# Designing a minibinder against a universal stress protein

How can a small protein satisfy both the backbone of an exposed β-strand, which needs hydrogen bonds, and a neighbouring hydrophobic patch rimmed with charges? That is the problem posed by this site on a universal stress protein from Gammaproteobacteria.

Target sequence: MDKILVPVDGSDQSAKAAQWASRLAAQLGASLTLLHVHHVPGSEALGLNSLERSEIDQIERRIAGPSFAKARALMDSSVNAETLVGIGEPADEIVALAKKHGATLIVMGTRGQSLAREILLGSVSEKVIRHAHCAVTVVR

Starting binder: MDAEEALEEALRRRRKYGKTDPSFDFRFRIKSPNGDVFLYLPPPDRRSDPAGDDVLRKIIYSILALVVEE

Backbone model:
């Protein structure tokens, strides 16, 4: 079964990527998972081992939820997407979770909501392309 | 050469050269009236053989069909 993973960060670009991926998922008969990675730089990630469950739940609800909702608002309504939250460096988490969940395709937007201008491939997407075990599609 | 022949040649070259040249990558730009789609294939692993490319073919042909519908 084909499995499509779509990283979302609350940007219009990531929501458009989810929309495009939902149309492809319907055509392939593939499952679709929305992934939000809460960015924690590597040095700070070591401290997360002691986070309480309630702190993790708040991150999931307060931060990841709006990103998922924005993507779902544009997606094909016939596609029932699962959701997944990662915590850490975005590119590392995307690659690791794509492999763990058996993704056959990763679909990404051209860039997030950073102040960085065009950059057809952001540093996250470039690292994902370089290290992913599966194909990566970038949509505009 | 048609798109299907070009795809099969690209997959063959990926299998033959992609395992031994770490700089070898496959990037496809698929033109669409509503915006181009860029597809990046991973390097083949040791278990990849000609039949093992079926997942990649299915994905590529589905993308092509999707952009044609637009």

The binder begins with its second strand paired with the target's strand and its second helix lying across the patch. All structures and outcomes here are computational predictions, and none has been confirmed by experiment. Mutations are always in the binder, and each design is compared with the template, the best design up to that point.

1. What does Y40F+E70L do? Computed binding stays about level, and the template is kept. On the second strand, phenylalanine preserves tyrosine's packing against target I129 and V138 and its backbone hydrogen bond to V136, so the hydroxyl appears dispensable. At the binder's tip, leucine gives up a salt bridge to target R23.

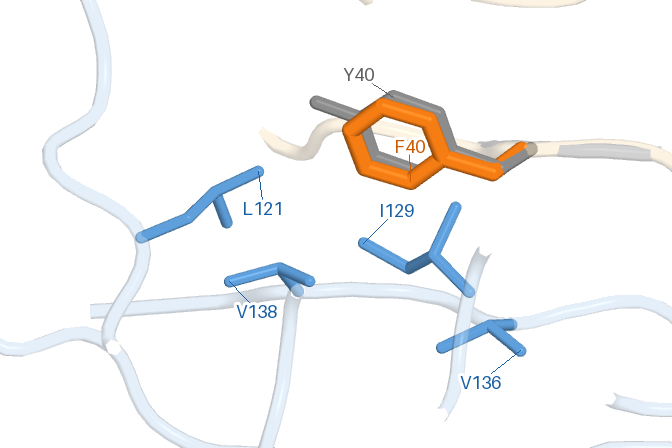
Y40F beside target L121, I129, V136 and V138, with the old side chain gray, the new one orange and target residues blue. These views use one predicted model apiece and draw its polar contacts as dashes; the text follows the consensus of the predictions, so the two can differ.

2. How does F38K+P42H fare? Computed binding drops sharply. In the template, F38 pairs its backbone with target V138, and loop residue P42 rests on target H133, C134 and A135. Histidine may fit that turn poorly, but the mutant cannot be placed reliably, and neither mutation can be blamed alone.

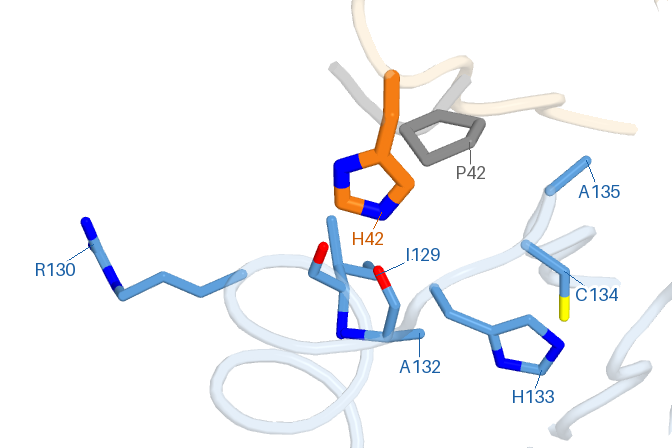
P42H with target I129, R130, A132, H133, C134 and A135.

3. What about two acids, P42D+K58E? The design is less likely to bind, by the model. Aspartate trades packing on target A135 for a hydrogen bond to its backbone. On the second helix, K58's salt bridge to target D2 gives way to two neighbouring negative charges, a plausible source of the loss.

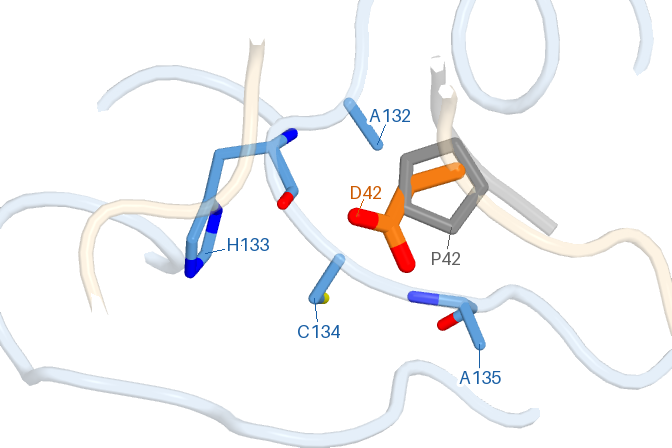
P42D beside target A132, H133, C134 and A135.

4. Does S62A+A65K matter? Computed binding hardly moves, so neither helix mutation is kept. Alanine touches target L28 as serine does, while the longer lysine reaches target Q27. Binder E69 also gains a hydrogen bond to that glutamine, yet the added contacts bring no clear benefit.

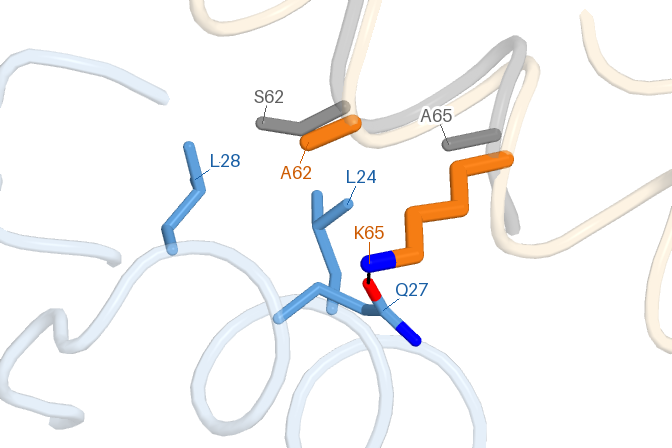
S62A+A65K near target L24, Q27 and L28.

5. What follows from Y40I+I63L? Computed binding goes far down, and no dependable arrangement emerges. The template's Y40 covers target I129 and V138, and its I63 sits against target W20 and L24. Both replacements are hydrophobic, which suggests that shape matters at one or both positions.

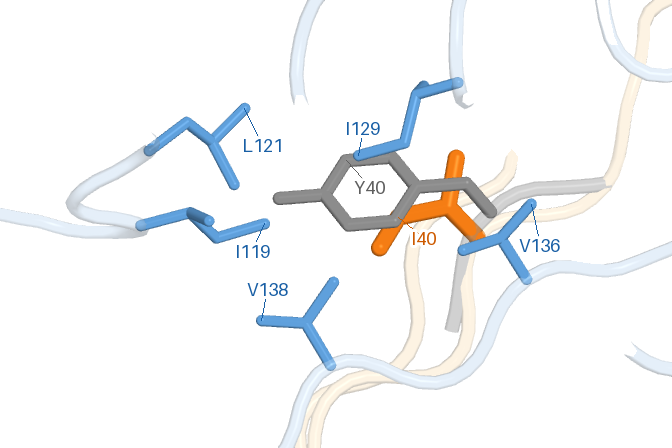
Y40I among target I119, L121, I129, V136 and V138.

6. And L39Q+Y40L? By the model, this design is much less likely to bind, and its position is uncertain. The template's L39 only grazes target L105 and the A135–T137 stretch. Making it polar could unsettle the binder's strand, while leucine at 40 may not replace the ring's packing on target I129 and V138.

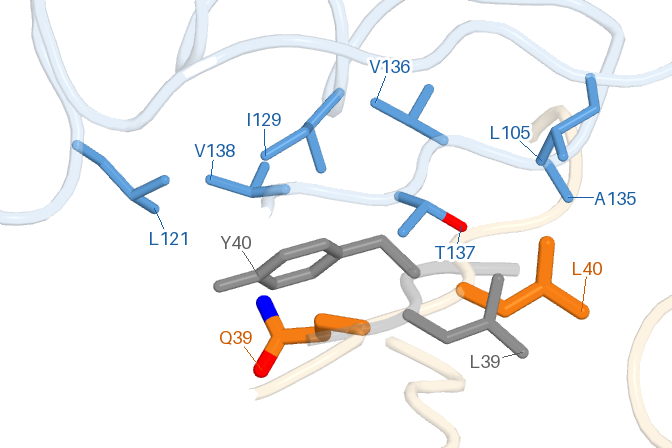
L39Q+Y40L overlaid on the template's pose, with target L105, L121, I129, A135, V136, T137 and V138.

7. Where does L56T+E70Y lead? Computed binding goes down. Tyrosine hydrogen-bonds to target R23 but cannot supply glutamate's charge, and threonine loses a faint contact with target A135. Binder P42 also leaves target A135, and binder V55 leaves target T104, hinting at a shift in seating.

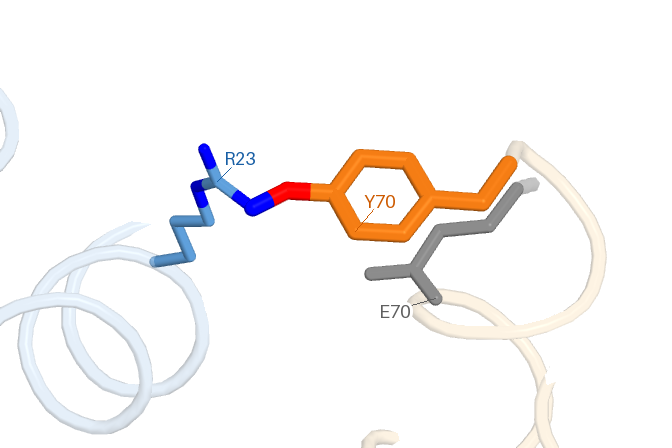
E70Y next to target R23.

8. What is the effect of D36W+L66K? Computed binding falls steeply, leaving no trustworthy complex to inspect. In the template, D36 merely brushes target V138 and R140, whereas L66 nestles against target W20, R23 and L24. Lysine would bring positive charge to a greasy surface beside an arginine, though the bulky tryptophan may also contribute.

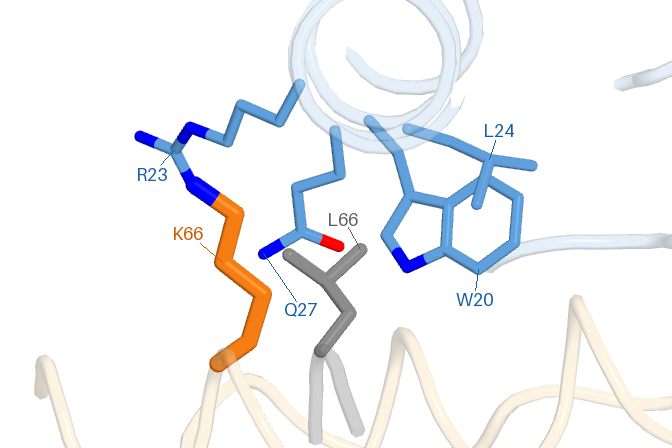
L66K with target W20, R23, L24 and Q27.

9. How does L56W+I63E compare? It is far less likely to bind, by the model, which finds no convincing placement. Burying glutamate where I63 meets target W20 and L24 would probably be costly. Tryptophan adds bulk where L56 lightly touches target A135, and its share of the loss is unknown.

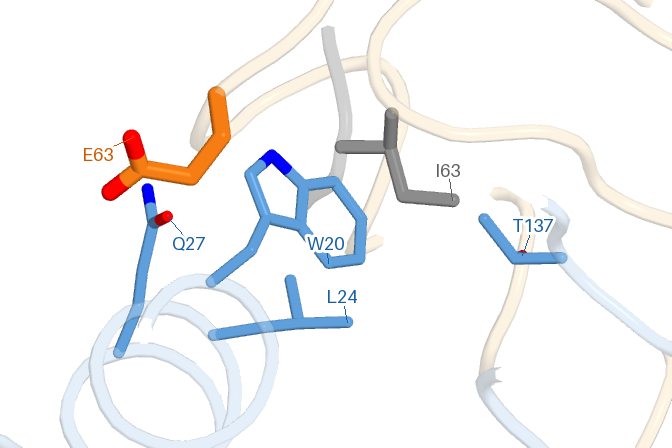
I63E overlaid on the template's pose, with target W20, L24, Q27 and T137.

10. What comes of P50A+S62G? Computed binding goes up, and this becomes the template. Loop residue 50, previously without a steady contact, now packs against target T104 and C134. Glycine only skims target L24, Q27 and L28, but binder A65 settles on Q27, and binder R46 hydrogen-bonds to the backbone of target H131 and A132. Smaller residues may permit a closer fit.

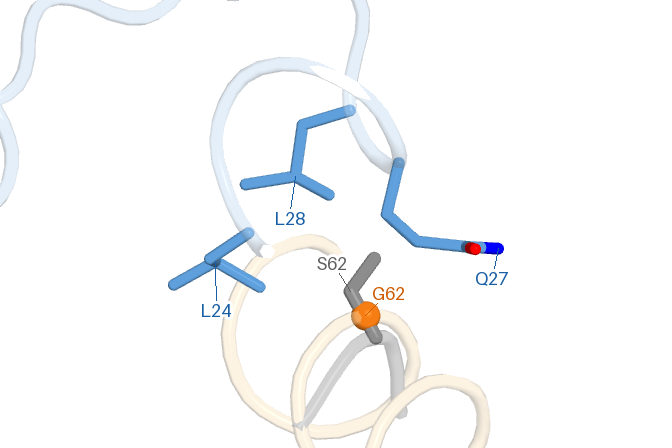
S62G facing target L24, Q27 and L28.

11. What happens with D36I+P42V? There is a large fall in computed binding. Isoleucine remains marginal to the interface, and valine loses proline's contact with target A135. Binder V37 also parts from target V139, and binder A50 from target C134. Proline's rigid ring may help organize the loop, although this pair cannot establish that.

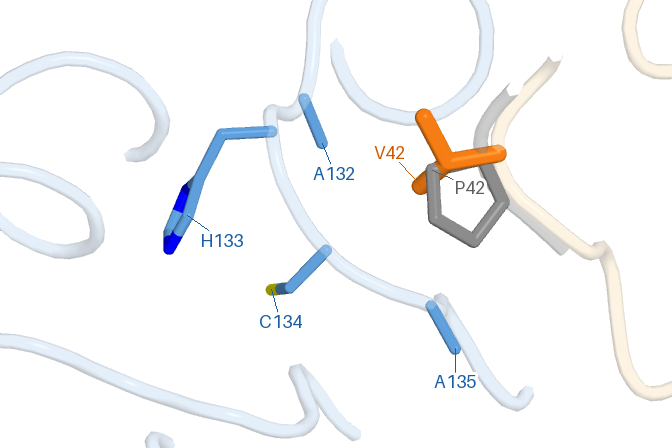
P42V against target A132, H133, C134 and A135.

12. Does V55E+L66F make a difference? Computed binding declines. Phenylalanine retains leucine's partners and adds target Q27, but glutamate abandons valine's packing on target T104. Binder A50 loses target T104 and C134 too. Either a charge at this snug spot or a larger ring along the helix could disturb the fit.

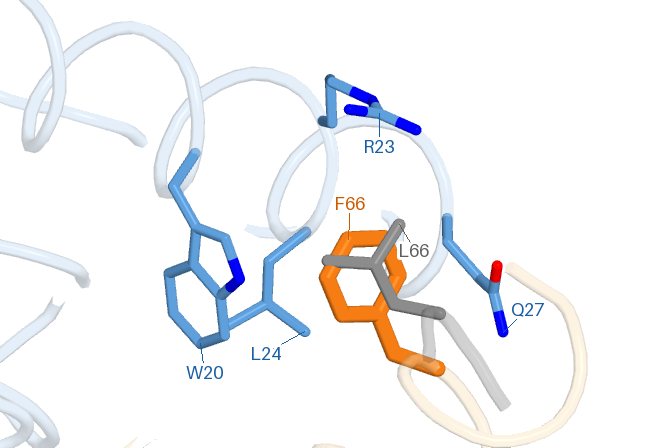
L66F among target W20, R23, L24 and Q27.

13. What about R46Q+A65R? The design is about as likely to bind, by the model, and the template stands. Glutamine loses R46's hydrogen bonds to the backbone of target H131 and A132, while arginine at 65 maintains contact with target Q27. Those loop bonds seem inessential, unless the second mutation compensates.

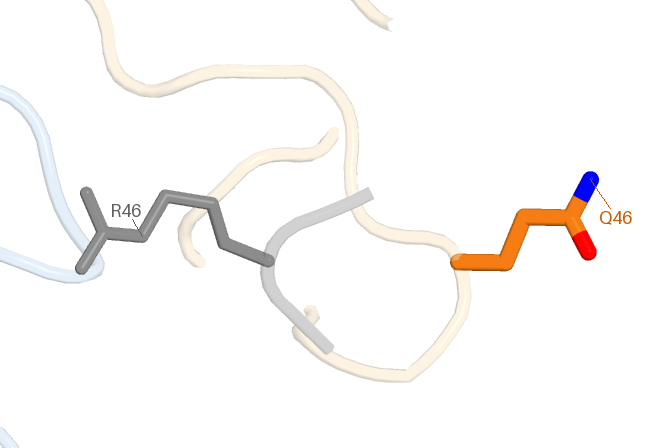
R46Q with the old binder overlaid on the new pose, and no target residue near enough to draw.

14. How does L41V+L56Y turn out? Computed binding is essentially unchanged, and the pair is left behind. Tyrosine makes fuller contact with target A135, and binder R27 forms a salt bridge to target E118. Meanwhile binder residues 41 and 42 withdraw from A135, and binder V37 from target V139, so gains and losses may cancel.

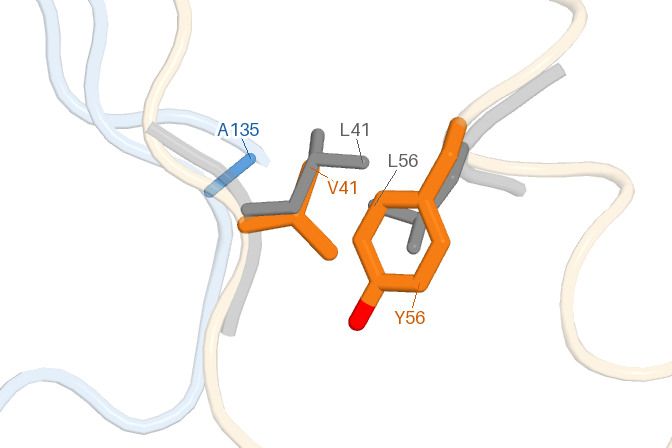
L41V+L56Y around target A135.

15. What does R29L+A51Y bring? Computed binding goes down. Tyrosine reaches from its loop to target T104, C134 and A135, adding hydrogen bonds to the target's backbone, but binder A50 loses its hold on the first two. On the first strand, leucine drops a glancing contact with target R117. Tyrosine may simply displace useful packing, though the contacts leave the cause unclear.

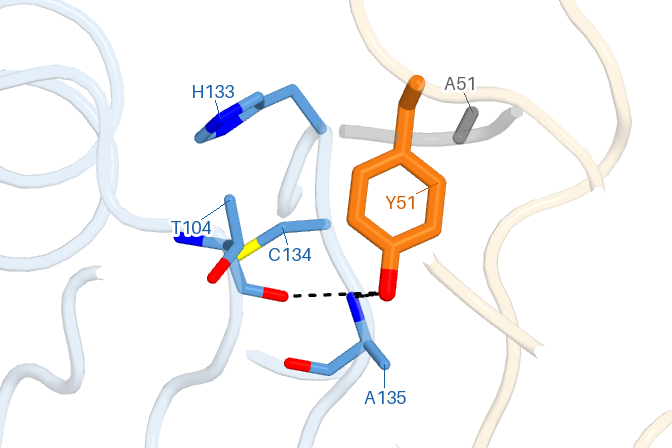
A51Y beside target T104, H133, C134 and A135.

16. And D25P+G35S? This design is more likely to bind, by the model, and takes over as the template. Neither position has a steady partner beforehand. Now the loop's proline offers a nonpolar surface to target I129, and serine hydrogen-bonds to target W20. Binder D36 also pairs its backbone with target R140, lengthening the strand pairing. These gains plausibly outweigh the loss of binder R46's hydrogen bonds.

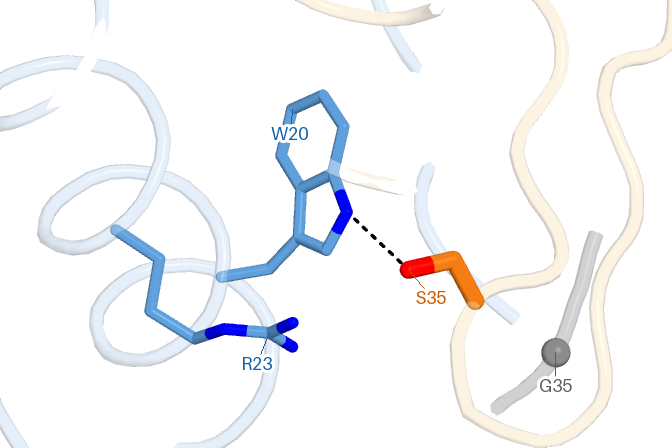
G35S near target W20 and R23, with the old binder overlaid on the new pose.

17. What results from F38T+K58R? Computed binding rises, and both mutations join the template. Threonine keeps the backbone bond to target V138 but sheds packing on I119, and arginine preserves the salt bridge to target D2. The contacts do not explain the gain, though threonine's preference for β-strands may help.

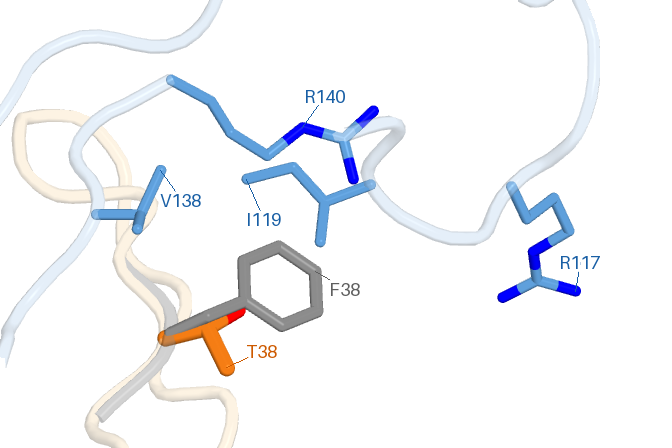
F38T with target R117, I119, V138 and R140.

The best design overall is design 17, carrying D25P+G35S+F38T+P50A+K58R+S62G. Its computed binding is far above that of the starting binder, and its interface is predicted with confidence.

Final binder: MDAEEALEEALRRRRKYGKTDPSFPFRFRIKSPNSDVTLYLPPPDRRSDAAGDDVLRRIIYGILALVVEE

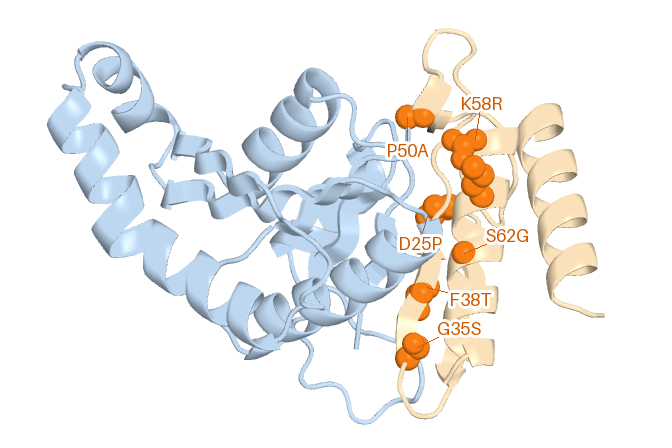
The whole final complex, with the target pale blue, the binder pale orange and side chains that differ from the start as orange spheres.

What does this target want from a binder? The predictions favor a strand whose backbone at positions 36, 38 and 40 pairs with target R140, V138 and V136. Along it, they favor valine at 37 against target W20 and V139, threonine at 38, and an aromatic ring at 40 over target I129 and V138, followed by proline at 42.

On the helix, they favor hydrophobic side chains: V55 on target T104, I59 on target L105, and I63 and L66 on target W20 and L24. A positive residue at 58 complements target D2. Small residues at 50 and 62 raise computed binding as a pair, as do proline at 25 and serine at 35.

The predictions argue against charges at 55, 63 or 66, an acid at 58, aliphatic replacements at 40, and loss of the proline at 42. Each of these warnings is inferred from paired mutations. Extra contacts alone are a poor guide, since a larger side chain can gain partners while its neighbours lose theirs.